A tryptophan near the start of the target gives this binding site its character: a broad, flat aromatic side chain that several binder residues touch at once. The target was the VanZ-like domain-containing protein from Calditrichota bacterium, and the binder was a small designed protein of 67 residues. Nothing here was measured: the structures came from computation, and so did every verdict on binding.

Target sequence: MRLSDLWAILYAMLIIGLSSIPGKSLPDLGWFSHNKLIHIAEYTIFGLLVSRAMVFRVPARGQVFLFALLIAGTFGALDETYQALIPGRDSSYGDWVADIVGVASGSSLYLLWKFYRDQAPAG

Starting binder sequence: DDDDDELLTLIAMKLGLKIFYYYVELQLKNDDDDDEYSEIYKRAKSILAIAIKIFEPMIIELIKKIQ

This is the structural model for those sequences.
């Protein structure tokens, strides 16, 4: 087990830990609720961490992106299903779509950063 | 593991903890009742604040190591 795996697992556990606390619906922000923005932001971080873990497992950047979506997206679906059981928590298909948008964004950011760093001239 | 990737990871973890902290603050602000769940959120806020502060020196130490 690599250190990158442990960071991704720790972050996933933090997501579940916070999902377990009963709460109230957050105020809407017009087109977006605070809840959807938080989902996007949380899962951007998670997608980045999972992508870093995946770069040690698969050879192509497209495969890293695909597996990040599969792993973190499935985790998001399970987390949304779990939240449906917690009092005061919103859970919807739109929240899972927000999770997926986050994962895609985070994975893309990591892969772009990795691509540009690998292009840098050796000193 | 690459030290540059580890630095990115520590920065990402700190930002993620700040997002969790923001959520906890919103829940406390949105809760008019001082009930048992309010106390859990207050504790979570304190723990998250400590965790964020712990990540700061870890990031600084890694920056020094890279240089």
């Amino acid at each position: 087990m690599r250190l990158s795996d442990l960071w991704a697992i720790l972050y996933a556990m933090l997501i579940i830990g916070l999902s377990s606390i009963p709460g109230k619906s957050l105020p809407d922000l017009g087109w977006f609720s605070h809840n959807k923005l938080i989902h996007i932001a949380e899962y951007t971080i998670f997608g980045l961490l999972v992508s870093r873990a995946m770069v040690f497992r698969v050879p192509a950047r497209g495969q890293v992106f695909l597996f990040a979506l599969l792993i973190a997206g499935t985790f998001g679906a399970l987390d949304e299903t779990y939240q449906a059981l917690i009092p005061g928590r919103d859970s919807s298909y739109g929240d899972w779509v927000a999770d997926i948008v986050g994962v895609a964004s985070g994975s893309s950011l990591y892969l772009l950063w990795k691509f540009y760093r690998d292009q840098a001239p050796a000193g | 593991d690459d030290d540059d990737d580890e630095l990115l990871t520590l920065i990402a973890m700190k930002l993620g903890l700040k997002i969790f902290y923001y959520y906890v603050e919103l829940q406390l602000k949105n809760d008019d009742d001082d009930d048992e769940y309010s106390e859990i959120y207050k504790r979570a806020k304190s723990i998250l604040a400590i965790a964020i502060k712990i990540f700061e020196p870890m990031i600084i130490e890694l920056i020094k190591k890279i240089q």

That tryptophan is W7. In the starting model it met the binder's E6, T9, L10 and M13 from helix 1, and F55 from helix 2. Helix 1 ran along most of the site. Its first turns, rich in aspartate, lay near the target's positive K114 and R117; its middle crossed a nonpolar stretch that included L14, I15, L18 and I45; its end reached the loop from I21 to P27. Helix 2 touched that loop through Y37, I40 and Y41. Each candidate below was compared with the parent sequence, meaning the best design up to that point.

The first candidate carried L10N, on helix 1. L10N was predicted to diminish affinity. In the parent sequence, L10 rested against the target's W7; N10 kept only a faint contact there. Elsewhere, D5 lost its hydrogen bond to Y110, and E6 lost both its hydrogen bond to W7 and its salt bridge with R52. A likely reason is that a polar amide is a poorer partner than leucine for a large aromatic face. The parent sequence stayed as it was.

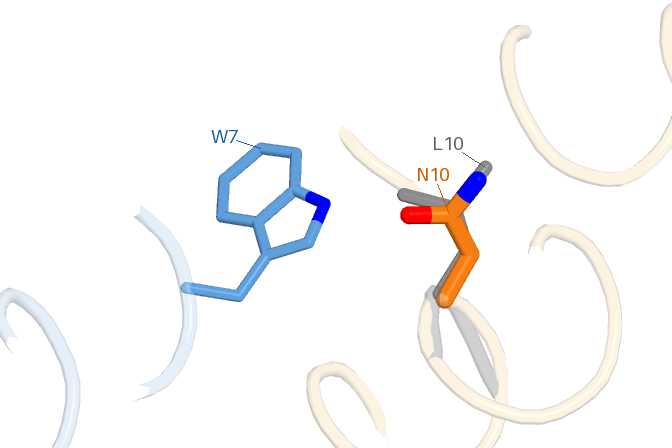
Close-up of L10N beside the target's W7, with the old side chain in gray, the new one in orange and the target's residue in blue. Here and below, any dashes link polar atoms that lie close in one sampled model; the discussion ignores those that don't recur across predictions.

The next candidate carried A12G, one helical turn or less from L10. Summary for A12G: a large predicted setback. The small methyl group of A12 had touched the target's I45. With glycine, the model no longer placed the binder reliably, so no new contacts can be described. Glycine has no side chain and tends to loosen helices, which may have contributed. The parent sequence was kept.

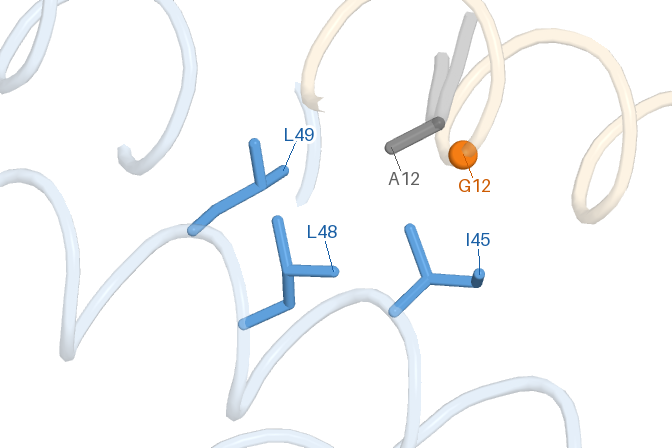
Close-up of A12G, with the target's I45, L48 and L49.

F20R came next, in the middle of helix 1. If the binder underwent F20R, its complex with the target was expected to form less readily. F20 had touched Y11, L14, I15, L18 and E42 of the target. R20 kept L14, I15 and L18, lost Y11, and gained a salt bridge with E42 and a hydrogen bond to the backbone of I15. Those polar gains evidently did not compensate in the prediction, perhaps because a charged group sits uneasily among so many nonpolar side chains. The edit was dropped.

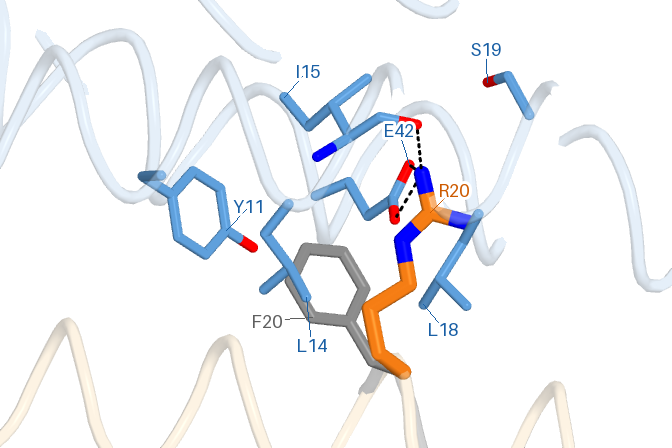
Close-up of F20R, with the target's Y11, L14, I15, L18, S19 and E42.

Another candidate combined D5N, near the start of helix 1, with L15M, farther along it. Together, D5N and L15M were predicted to diminish affinity greatly. D5 had been a hub: salt bridges with K114 and R117, a hydrogen bond to Y110, and contact with R52 and W113. L15 had only grazed I45. The altered binder had no reliable placement. Asparagine lacks the negative charge that suited K114 and R117, a plausible cause, but the two edits were not separated. The parent sequence remained unchanged.

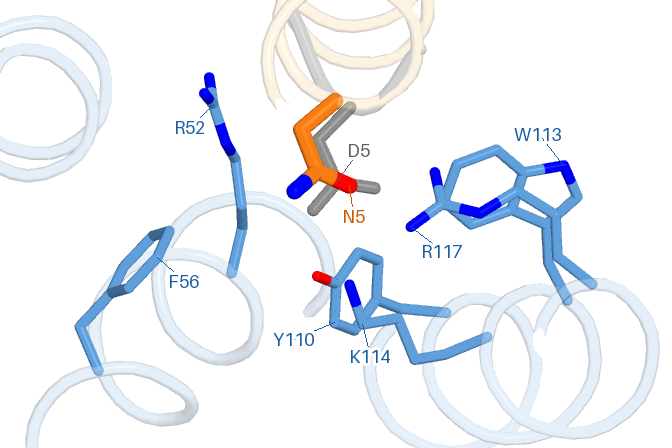
Close-up of D5N laid onto the earlier design's pose, with the target's R52, F56, Y110, W113, K114 and R117.

The following candidate paired F20M, in mid-helix 1, with D31N, at that helix's far end. Summary for F20M with D31N: a predicted improvement. M20 still touched Y11, L14, I15 and L18, though not E42. D31 had formed a salt bridge with K24; N31 gave that up but stayed in contact with the same lysine. I19 also gained contact with E42, and N30 with the target's L26. Methionine, flexible and nonpolar, plausibly suited the pocket around position 20, but the pair was never split, so neither edit can claim the gain. Both were carried forward into a new parent sequence.

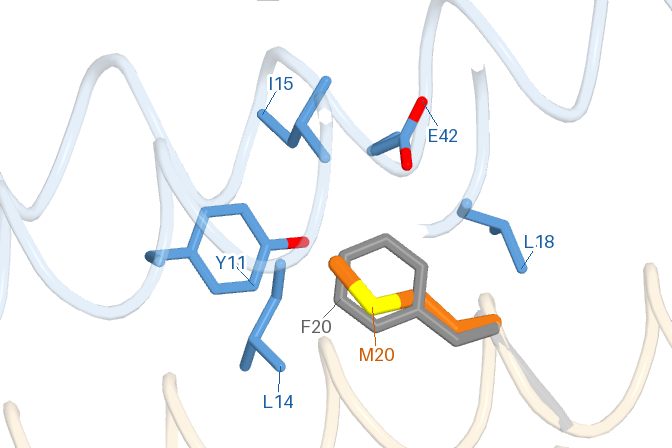
Close-up of F20M, with the target's Y11, L14, I15, L18 and E42.

On that background, a candidate carried I19P and Q27M, both on helix 1. If the binder underwent I19P and Q27M, its complex was expected to form far less readily. P19 kept A41 but lost E42. M27 touched G23 and L26 of the target, but lacked the hydrogen bond Q27 had made to the backbone of K24. Y41 also lost its hydrogen bond to the backbone of I21, while the backbone of G16 gained one to Y11. Proline commonly disrupts the middle of a helix, so I19P is a reasonable suspect, though not a proven one. Neither edit was kept.

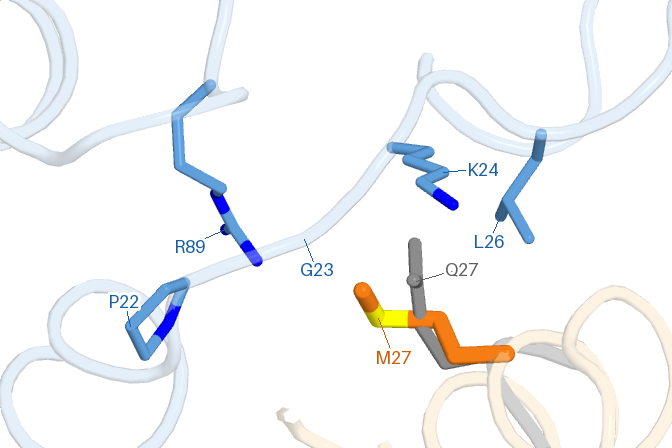
Close-up of Q27M, with the target's P22, G23, K24, L26 and R89.

Y41M altered helix 2, where it faces the target's loop. Y41M was predicted to diminish affinity. The side chain of Y41 had hydrogen-bonded to the backbone of I21 and P22 while also resting against both residues. M41 kept only the contact with I21. I40 lost its own contact with I21, and Y37 gained one with G23. Methionine cannot replace the tyrosine hydroxyl's hydrogen bonds, which probably mattered here. The parent sequence kept its tyrosine.

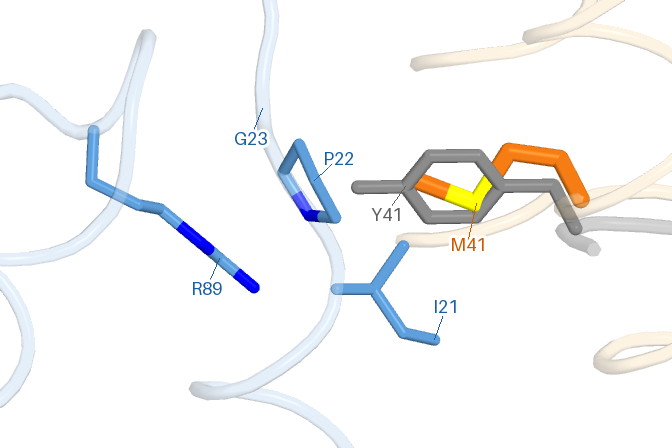
Close-up of Y41M, with the target's I21, P22, G23 and R89.

Y23A shortened a large side chain on helix 1. Summary for Y23A: a neutral change, as predicted. Y23 had touched L18, I38 and R89 and hydrogen-bonded to R89; A23 retained only I38. L8 lost contact with L48, but L15 gained I45, and Y41 picked up a hydrogen bond to R89. That new bond may have offset part of the loss. With no predicted advantage, the edit was not adopted.

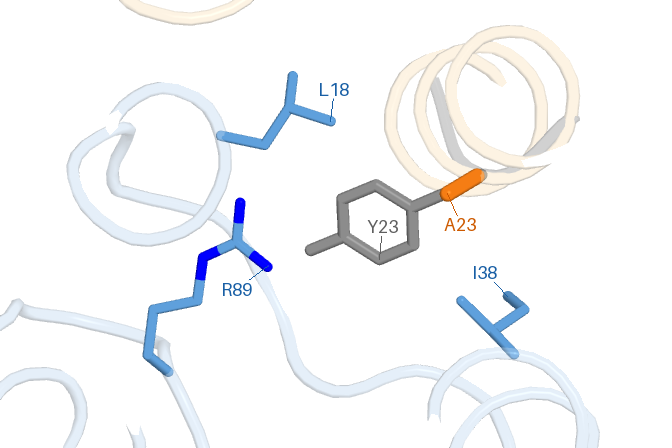
Close-up of Y23A, with the target's L18, I38 and R89.

A further candidate joined A12R, on helix 1, with F55R, on helix 2. If the binder underwent A12R and F55R, its complex was expected to form far less readily. A12 had lightly touched I45, L48 and L49, while F55 had rested on W7. Neither arginine could be placed dependably. Both edits put a long, charged side chain where a nonpolar one had faced largely nonpolar surroundings, which may explain the failure without showing which edit weighed more. The parent sequence stood.

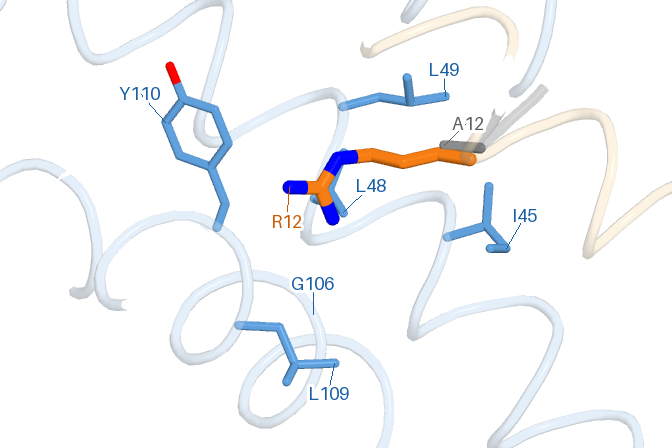
Close-up of A12R laid onto the earlier design's pose, with the target's I45, L48, L49, G106, L109 and Y110.

D35G lay near the beginning of helix 2. D35G was predicted to leave affinity intact. Neither D35 nor G35 held a lasting contact with the target, and the only listed change was that I19 lost E42. An edit away from the interface had little to disturb, which fits the result. The parent sequence kept D35.

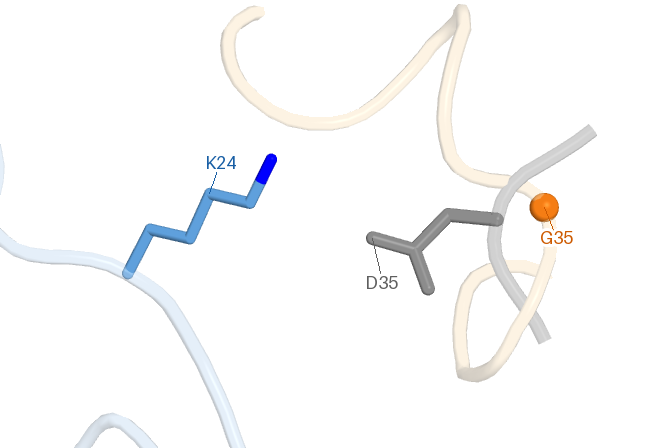
Close-up of D35G, with the target's K24.

L26E changed a residue toward the end of helix 1. Summary for L26E: a neutral change, as predicted. The binder's L26 had rested against the target's own L26 and H34, and E26 touched the same two residues. Meanwhile D5 gained a salt bridge with R117, L15 gained I45, and Y22 gained contact with H34. Glutamate's carbon chain may have preserved enough of leucine's contact to keep the balance. The edit was not carried forward.

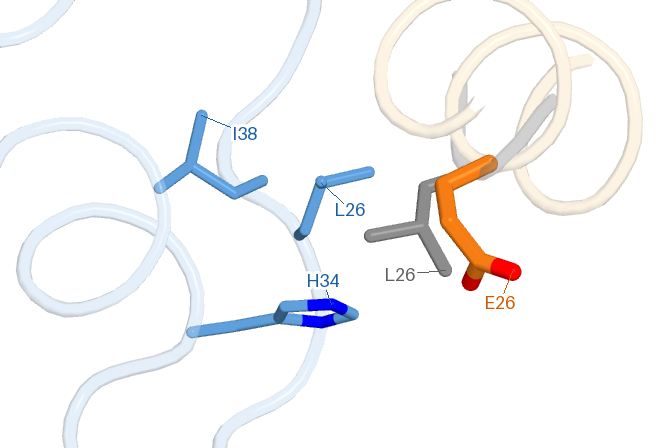
Close-up of L26E, with the target's L26, H34 and I38.

Y37I came at the start of helix 2, beside the target's loop. If the binder underwent Y37I, its complex was expected to form more readily. Y37 had touched P22; I37 touched both P22 and G23. Nearby, Q27 gained contact with the target's L26, and N30 gained hydrogen bonds to K24 through both its backbone and its side chain. Against this, D5 lost its hydrogen bond to Y110, I19 lost E42, and M20 lost I15. A compact nonpolar side chain plausibly suited the proline and glycine. Y37I entered the parent sequence.

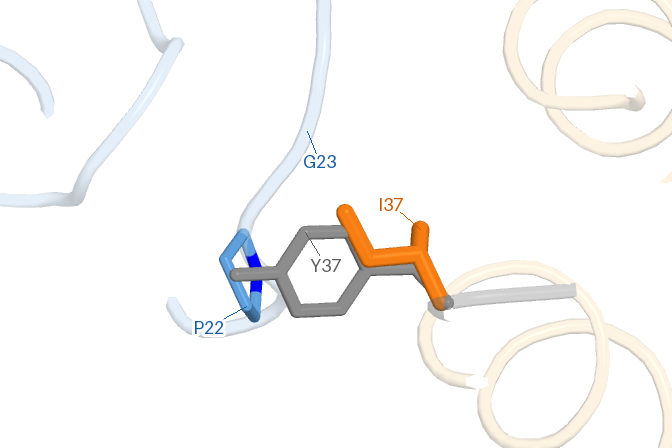
Close-up of Y37I, with the target's P22 and G23.

The next candidate carried D1S and D5P, at the binder's front end. Together, D1S and D5P were predicted to diminish affinity. D1 had formed a salt bridge with K114, and S1 made no lasting contact. D5 had bridged K114 and R117 and touched R52 and W113; P5 kept only R52. D4 also lost W113, while E6 and T9 lost their polar links to R52. N31 gained contact with K24. Removing two negative charges from a positive patch probably hurt, though the edits' shares remain unknown. Neither was retained.

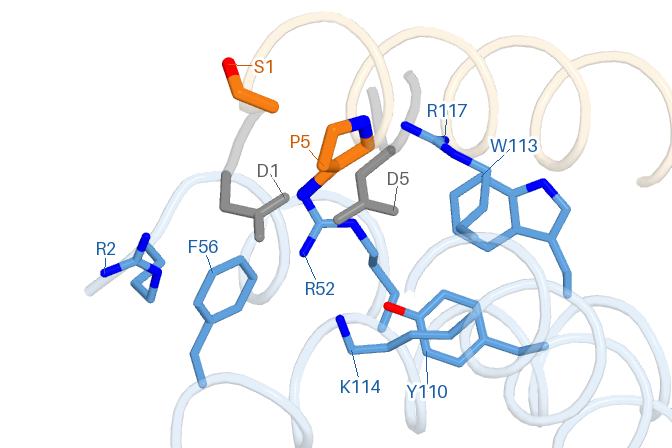
Close-up of D5P and D1S, with the target's R2, R52, F56, Y110, W113, K114 and R117.

I19T and Y22F were then tried together on helix 1. Summary for I19T with Y22F: a neutral change, as predicted. I19 had touched A41; T19 made only light contact with I38, A41 and E42. Y22 had hydrogen-bonded to H34 and touched I38, whereas F22 touched both without the hydrogen bond. The retained aromatic contact may have made up for the missing hydroxyl, but opposite effects of the two edits could also have cancelled. The parent sequence was unchanged.

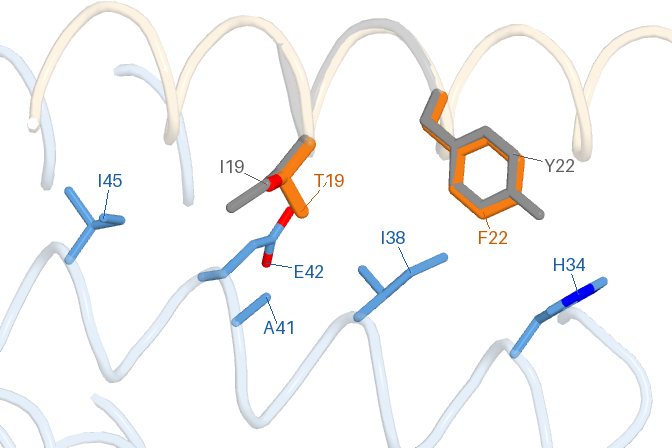
Close-up of I19T and Y22F, with the target's H34, I38, A41, E42 and I45.

L17M, also on helix 1, followed. If the binder underwent L17M, its complex was expected to form as readily. L17 had only brushed the target's L14, and M17 made firmer contact. E6, however, lost its salt bridge with R52. Exchanging one nonpolar side chain for another of similar size was a mild change, consistent with the outcome. Leucine stayed.

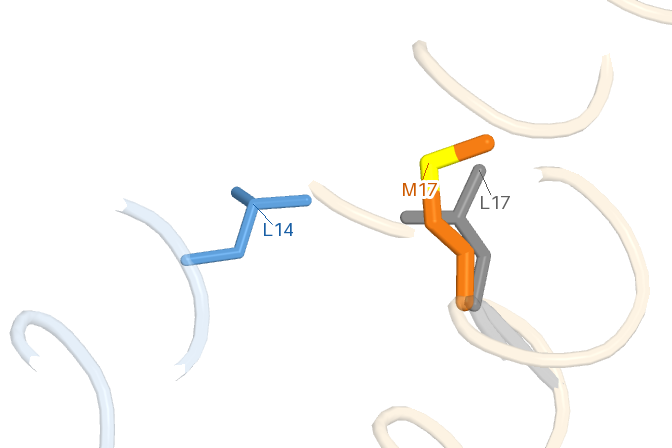
Close-up of L17M, with the target's L14.

The last candidate carried L8M, near the front of helix 1. L8M was predicted to leave affinity intact. L8 had touched Y110 and W113; M8 kept both and added L48. The extra contact brought no predicted gain, and the contacts alone do not say why. The parent sequence therefore kept L8.

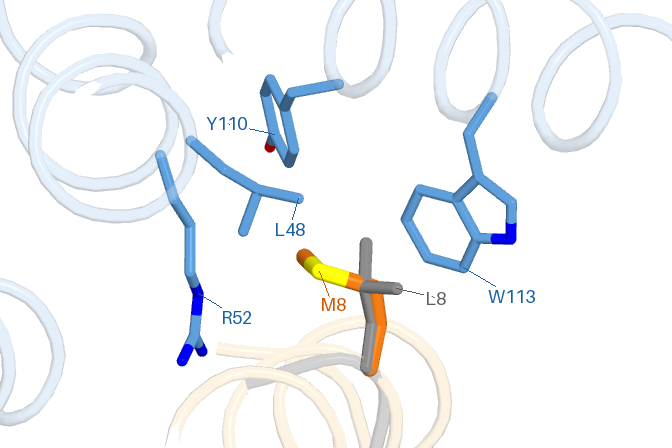
Close-up of L8M, with the target's L48, R52, Y110 and W113.

The overall best was thus the starting design with F20M, D31N and Y37I, predicted to bind better than the start.

Final binder sequence: DDDDDELLTLIAMKLGLKIMYYYVELQLKNNDDDDEISEIYKRAKSILAIAIKIFEPMIIELIKKIQ

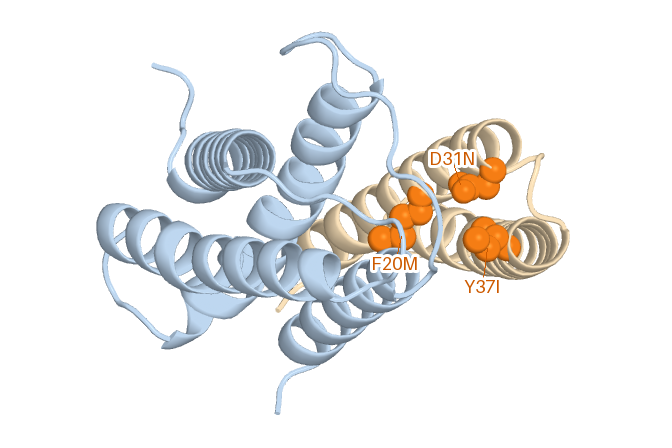
The whole final complex, with the target in pale blue, the binder in pale orange and the side chains that differ from the start as orange spheres.

Taken together, the predictions favored a binder that matched three different surfaces. Near W113, K114 and R117, they favored negative charge at the front of helix 1. Both candidates that altered D5 fared worse, though each carried a second edit.

Along the middle of helix 1, they favored nonpolar side chains of the right size. Position 10 called for leucine against W7 rather than asparagine. Position 12 favored alanine: glycine was a large setback alone, and arginine was part of another. Position 20 favored an uncharged, nonpolar side chain; arginine fared worse even with a salt bridge, while methionine appeared in an improved pair. Proline at 19 is best avoided, with the caution that it was tested only alongside Q27M.

At the loop around I21, P22 and G23, the predictions favored isoleucine at 37 and tyrosine over methionine at 41. Other positions were more forgiving: 8, 17, 23, 26 and 35 each tolerated the single edit tried there. Contact lists alone were an imperfect guide, since gaining a contact did not always bring a predicted gain, and losing one did not always bring a loss.